Redesigning a minibinder against a pectinesterase inhibitor domain

The surface this binder covers is a mostly helical face of a pectinesterase inhibitor domain-containing protein from Cuscuta epithymum, where aromatic rings lie among small polar residues and charged side chains. The binder, 71 residues long, lays three strands against it. The structures and outcomes described here are model predictions, and none has been checked by experiment.

Target sequence: MTSSSHKLPIIFSFFLALVSFTTVNGDLIDTVCAKTLRPASCQQTLRSDPRSTTADLKGLGLVSVDIATKQAISGKALAQGLLNVNFDQRVKSAISSCLEKYDDSVFYLGQCSESLRSGNYGGLNFEASSAGNSIGACEDGFADLPKPEPRQLETANSNLQGVCDIVLVISNLLFKAKRFIN

Starting binder sequence: MKVLEKLKELSKKYKGMKIFYIKDDDDDDDIIGLGVMLKKNGKHVKFYSEVPDNEEELEKAYKKILKLIEK

The binder's first strand rests Lys18 on the target's Tyr108 and Phe20 on Asn125 and Phe126, while Asp24 and nearby Asp27 pair with Arg179. The second strand supplies Met37 and Lys39, and the third His44, Lys46 and Tyr48. All replacements are in the binder, and binder residues are numbered below 72, while the target residues discussed are numbered 100 or higher. Each candidate is built on and compared with the incumbent, the best design so far.

The first candidate is Tyr48→His, and the predicted verdict is a large loss. Tyrosine lies against the target's Asn120, Gly122, Gly123 and Phe126, whereas the histidine variant cannot be placed on the target with confidence. Glycines leave helix backbone exposed, and a broad ring probably covers that flat patch better than a smaller, more polar one.

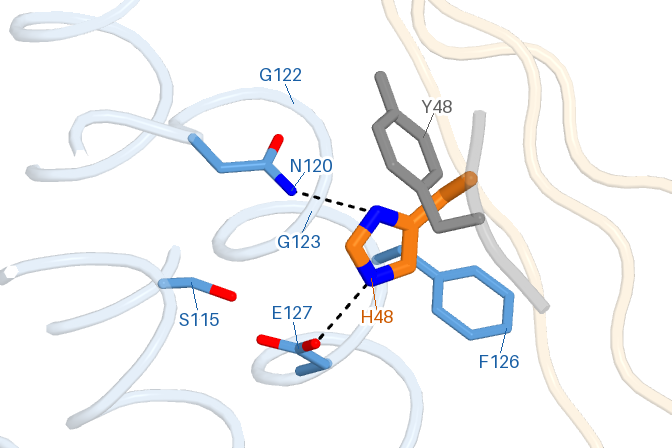
Tyr48→His near the target's Asn120, Gly122, Gly123 and Phe126, with the old side chain gray, the new one orange and target residues blue. In every panel, a dashed line is a polar contact in that particular model; some don't hold up in repeat predictions, and the text doesn't count them.

The combination Lys18→Trp + Gly35→Met + Phe47→Leu is predicted to reduce affinity sharply. In the incumbent, Lys18 leans on Tyr108, and the other two residues only graze Phe126. The candidate has no reliable docked arrangement. Added bulk at 18 or 35 could crowd the interface, but the three effects cannot be separated.

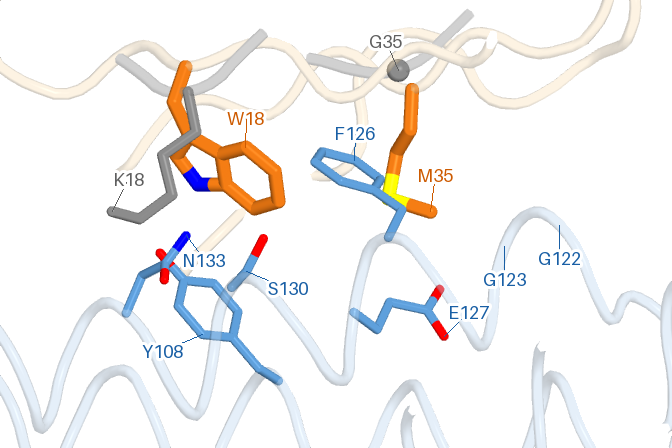
Lys18→Trp and Gly35→Met laid onto the earlier design's pose, near the target's Tyr108, Phe126 and Ser130.

The Lys39→Glu complex is modelled as far less tight than the incumbent's. Lysine on the second strand forms salt bridges with the target's Asp103 and Asp104, and with glutamate no convincing complex emerges. The likely reason is that the charge reversal turns attraction to this acidic pair into repulsion.

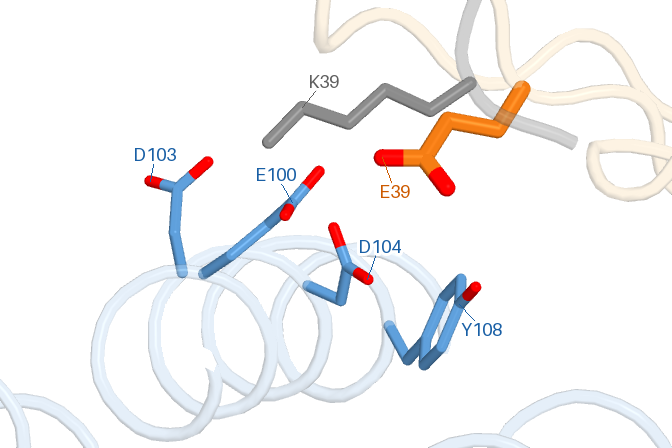
Lys39→Glu laid onto the earlier design's pose, beside the target's Asp103 and Asp104.

With Lys18→Arg + Phe47→Ile, predicted affinity sinks far below the incumbent's. The placement is again uncertain, although arginine keeps the charge of the lysine beside Tyr108 and Phe47 has little contact to lose. Both candidates that alter 18 also alter 47, so the cause could be a bulkier group at one, a missing ring at the other, or both.

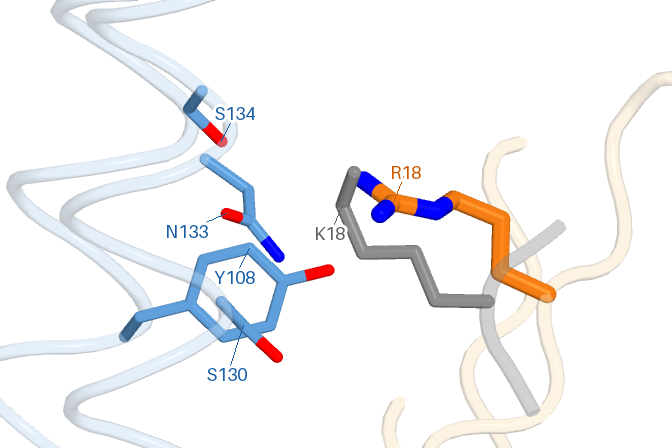
Lys18→Arg near the target's Tyr108, Ser130, Asn133 and Ser134.

Consider Asp26→Ile, which is predicted to help binding. The aspartate, in an acidic run at the end of the first strand, has no lasting partner, while isoleucine packs against the target's Phe180. Elsewhere Lys18 gains contact with Phe126, and Phe20 loses touch with Asn125. A hydrophobic side chain plausibly suits this aromatic edge of the site. The candidate becomes the incumbent.

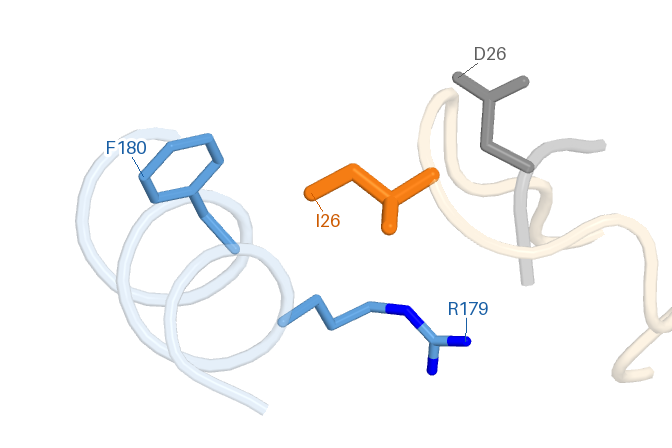
Asp26→Ile near the target's Arg179 and Phe180, with the old binder laid onto the new pose.

Given Lys18→Gln + Asp25→Lys, the model expects improved binding. Residue 18 leaves Phe126 to settle against Ser130, hydrogen bonding to its backbone and to Asn133. An amide can both donate and accept hydrogen bonds, which suits these neutral polar partners. Residue 25, previously unengaged, bonds to Arg179 through its own backbone, and Asp24 picks up Phe175 as the binder's Ile22 lets go of it. Either replacement may contribute, and both are carried forward.

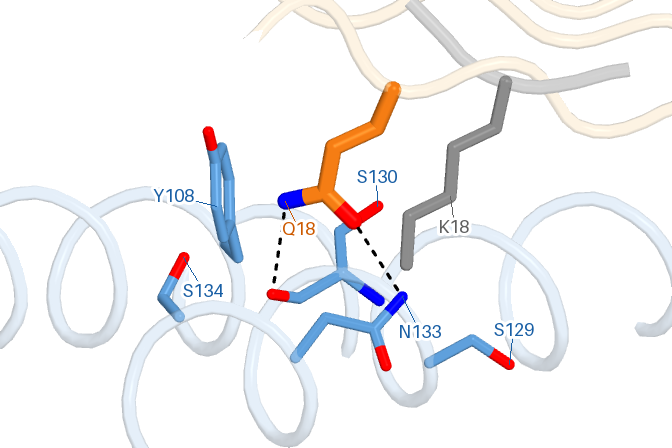
Lys18→Gln near the target's Ser130, Asn133 and Ser134, with the old binder laid onto the new pose.

For Glu50→Arg, the computed verdict is a heavy loss. Both side chains merely brush Asn120, Gly122 and Phe175, and the only other change is that Lys46 comes off Phe126. These contacts do not explain so large a drop.

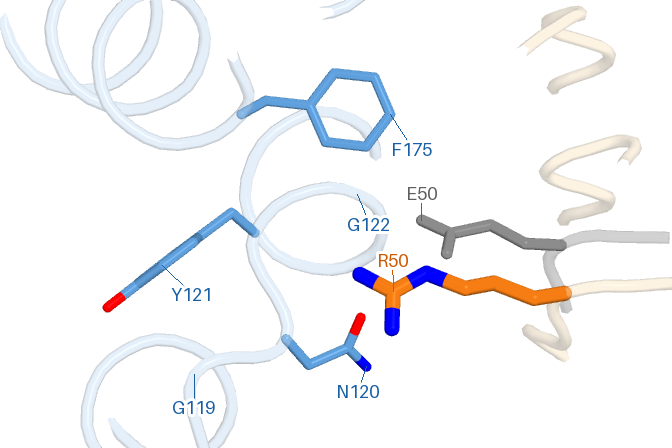
Glu50→Arg near the target's Asn120, Gly122 and Phe175.

The Glu50→Lys replacement also reduces predicted affinity, though less severely. Lysine gives up even the glutamate's faint contacts. Since both positive residues fare worse, charge may matter here, perhaps through longer-range electrostatics or the binder's own fold. Glu50 stays.

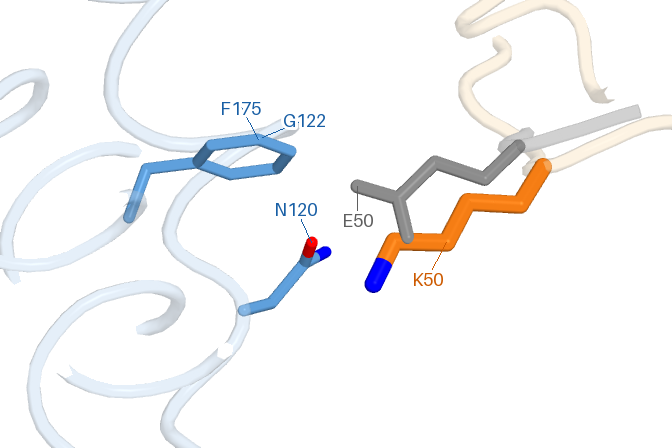
Glu50→Lys beside the target's Asn120, Gly122 and Phe175.

The complex with Phe20→Tyr + Asp24→Met + Lys46→Arg is predicted to be tighter than the incumbent's. Tyr20 keeps the ring against Asn125 and Phe126 and adds a hydrogen bond to Asn125. Met24 sacrifices the Arg179 salt bridge but offers Phe175 a nonpolar neighbour. Arg46 retains the Glu127 salt bridge and contact with Gln111, while losing lysine's hydrogen bond to Gln111 and its packing on Phe126 and Glu127. The credit belongs to the set, and all three enter the incumbent.

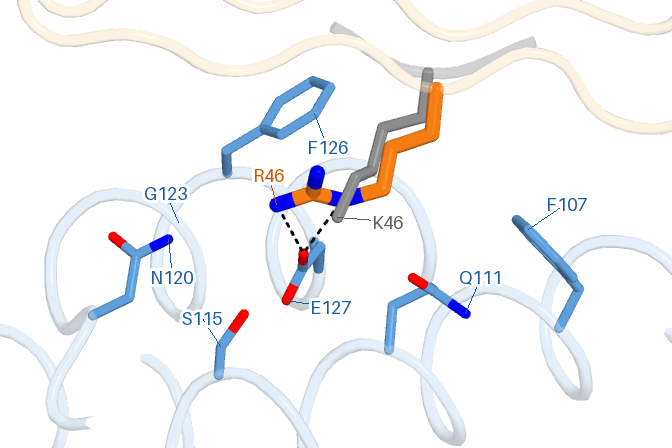
Lys46→Arg among the target's Gln111, Phe126 and Glu127.

Predicted affinity for Tyr20→Phe + Lys25→Asp + Met37→Ala falls below the incumbent's. Phe20 adds contact with Ser129 but cannot hydrogen bond to Asn125. Asp25 trades the backbone bond to Arg179 for a salt bridge, and Ala37 still touches Tyr108 and Phe126, with much less side chain to offer. The missing hydroxyl and thinner packing are both plausible costs, and the new salt bridge does not rescue the set.

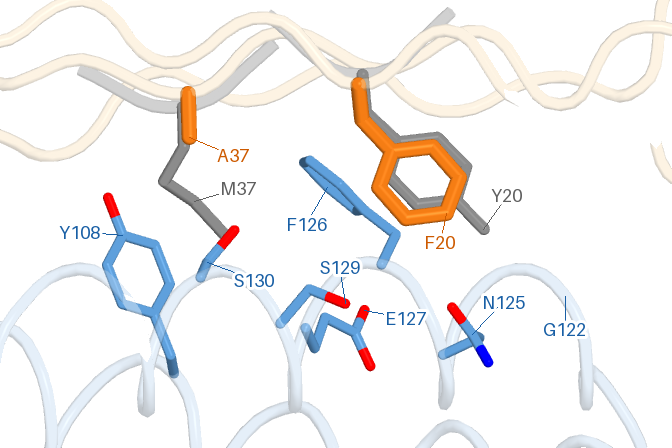
Tyr20→Phe and Met37→Ala near the target's Tyr108, Asn125 and Phe126.

Now take Asp27→Glu + Tyr48→Leu, which is predicted to hurt binding badly. Residue 27 loses only a glancing contact with Arg179. Leu48 keeps Asn120 and Gly123 but no longer covers Gly122 or Phe126. Tyr20 gains Gly122, while Gln18 picks up Phe126 and exchanges its bonds to Asn133, Ser134 and the Ser130 backbone for a different bond to Ser130. This suggests that the whole sheet sits differently.

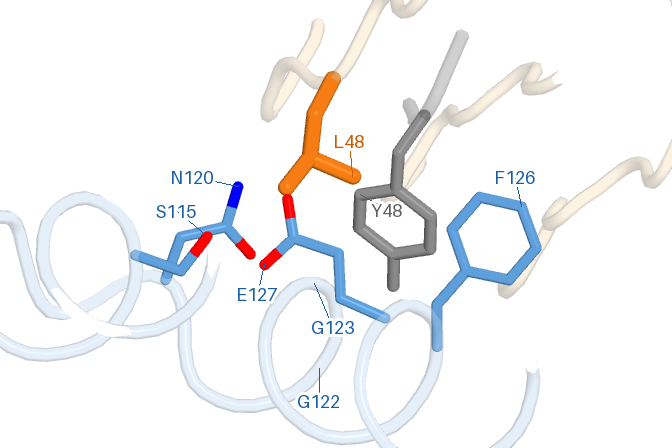
Tyr48→Leu over the target's Asn120, Gly122, Gly123 and Phe126.

Given Asp27→Glu alone, the model expects essentially unaltered binding. This loop residue goes from skimming Arg179 to skimming Asn182, and His44 gains contact with Tyr108. The incumbent stays, and the result points to Tyr48→Leu as the likely source of the preceding loss.

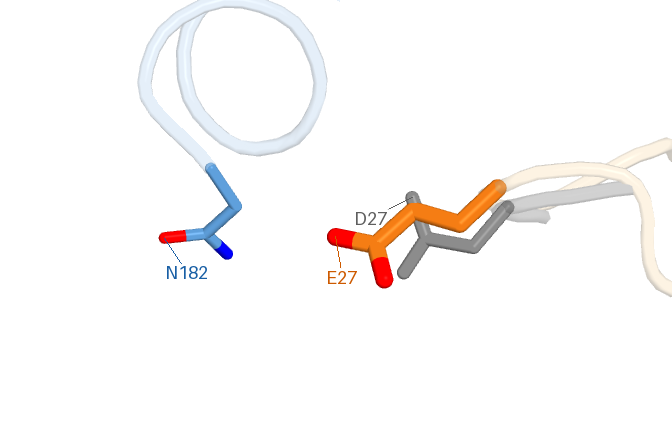
Asp27→Glu beside the target's Asn182.

On Val36→Lys, the model's verdict is a large loss. Neither residue does more than graze Phe126, yet Gln18 loses its hold on Ser130 and Asn133, while Arg46 gains Phe107. Strand side chains alternate in direction, so residue 36 probably points away from the face carrying Met37. A charge there may disturb the binder's own packing and shift the interface indirectly.

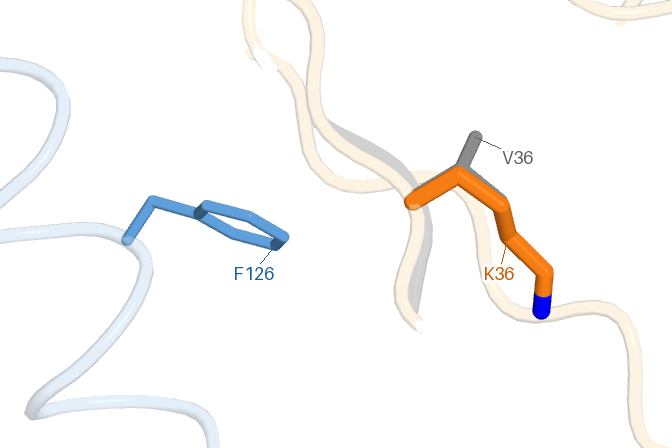
Val36→Lys near the target's Phe126.

The pair Val36→Ile + His44→Tyr is predicted to be about neutral for affinity. Isoleucine preserves valine's branched, hydrophobic character and its marginal contact with Phe126. Tyr44 reproduces histidine's hydrogen bond to Asp104 and its packing on Asp104 and Phe107, and also reaches Tyr108. Either polar ring seems adequate, and neither replacement is kept.

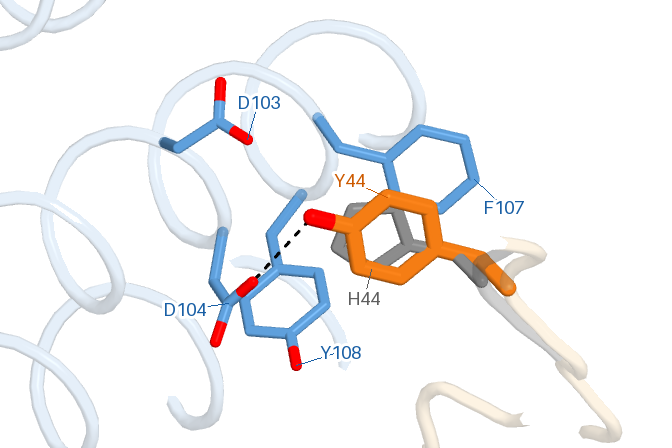
His44→Tyr among the target's Asp104, Phe107 and Tyr108.

The modelled complex with Ile26→Asp + His44→Tyr + Arg46→Lys is about as tight as the incumbent's. Ile26, by now resting on Phe175, gives way to an aspartate that pairs with Arg179. Tyr44 again adds Tyr108, and Lys46 keeps the Glu127 salt bridge while regaining Phe126 and the Gln111 hydrogen bond. Gln18 and Met37 gain aromatic contacts, but Gln18 loses bonds to Ser134 and the Ser130 backbone, and Lys39 releases Asp104. Gains and losses may cancel, so isoleucine's earlier advantage could depend on its neighbours. The incumbent is unchanged.

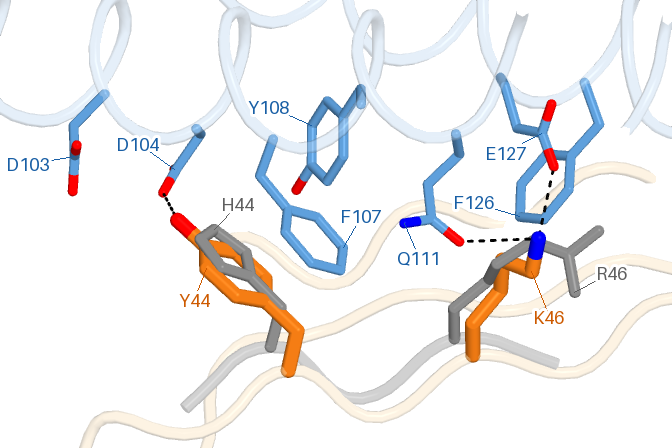
Arg46→Lys and His44→Tyr near the target's Asp104, Tyr108, Gln111 and Glu127.

With Gln18→Asn, predicted affinity drops below the incumbent's. Glutamine packs on Ser130 and bonds to its backbone, to Asn133 and to Ser134. Asparagine manages only a hydrogen bond to Ser130, although Met37 gains Phe107. The amide is the same but its tether is one carbon shorter, so reach is the likely difference.

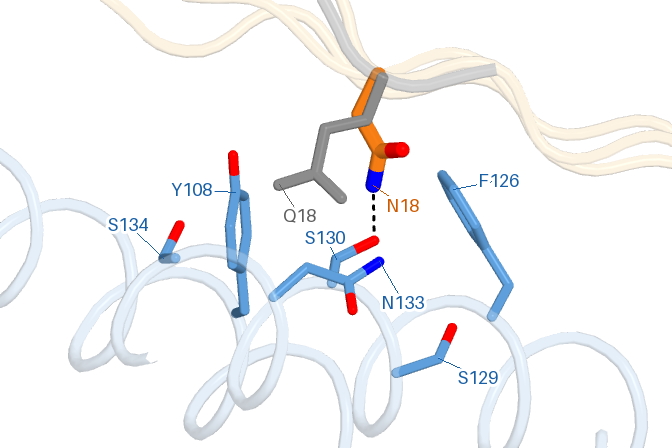
Gln18→Asn facing the target's Ser130, Asn133 and Ser134.

Turn to Met37→Ile + Tyr48→Ile, which is predicted to hurt binding greatly. The incumbent uses these residues to cover Tyr108, Phe126 and the glycine patch, and the candidate finds no trustworthy position on the target. Branched isoleucine has neither methionine's flexibility nor tyrosine's flat face. Blame cannot be divided, though the result agrees with the other losses at 48.

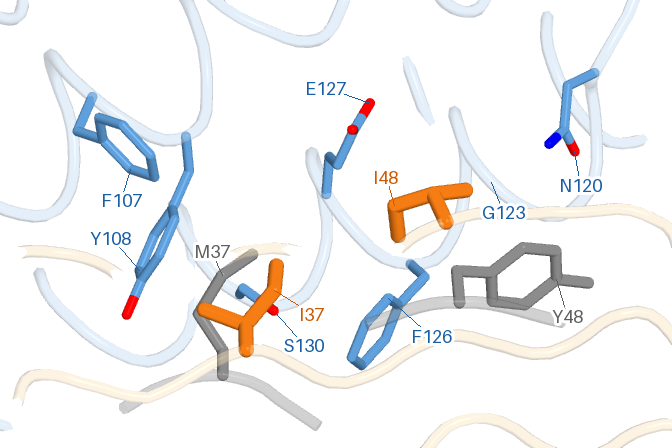
Tyr48→Ile and Met37→Ile near the target's Tyr108, Gly123 and Phe126.

The best design overall is therefore the incumbent carrying Lys18→Gln + Phe20→Tyr + Asp24→Met + Asp25→Lys + Asp26→Ile + Lys46→Arg. It is predicted to bind far better than the starting design, and its interface is modelled with confidence.

Final binder sequence: MKVLEKLKELSKKYKGMQIYYIKMKIDDDDIIGLGVMLKKNGKHVRFYSEVPDNEEELEKAYKKILKLIEK

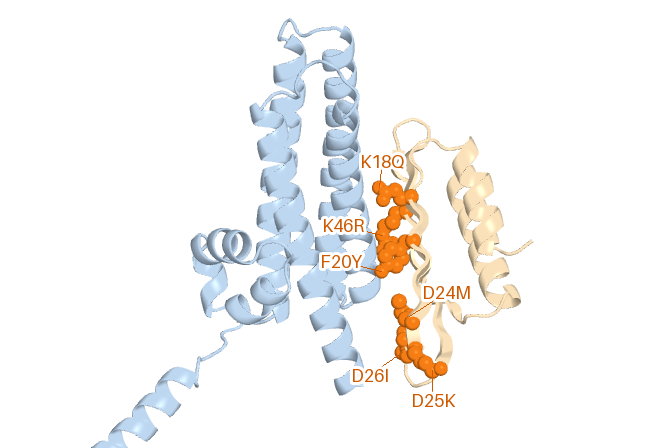
The whole final complex, with the target pale blue, the binder pale orange and side chains that differ from the start as orange spheres.

Against this target, the predictions favor a hydrophobic centre around Phe126. Binder position 48 wants tyrosine's broad ring over Gly122 and Gly123. Tyrosine at 20, able to bond to Asn125, and methionine at 37, against Tyr108, complete the centre, though neither was varied alone. Around it, the predictions favor glutamine at 18 to reach Ser130, Asn133 and Ser134, lysine at 39 for Asp103 and Asp104, histidine or tyrosine at 44 for Asp104 and Phe107, and arginine or lysine at 46 for Glu127. At the edge, the best design sets nonpolar residues 24 and 26 against Phe175 and bonds the backbone of 25 to Arg179, although aspartate at 26 is tolerated in one combination.

The predictions argue against an acid at 39, a smaller or aliphatic residue at 48, a shorter amide at 18, and positive charge at 36 or 50. They also advise caution about adding bulk at 18 while removing the ring at 47, since a residue with little target contact may still help hold the interface in place.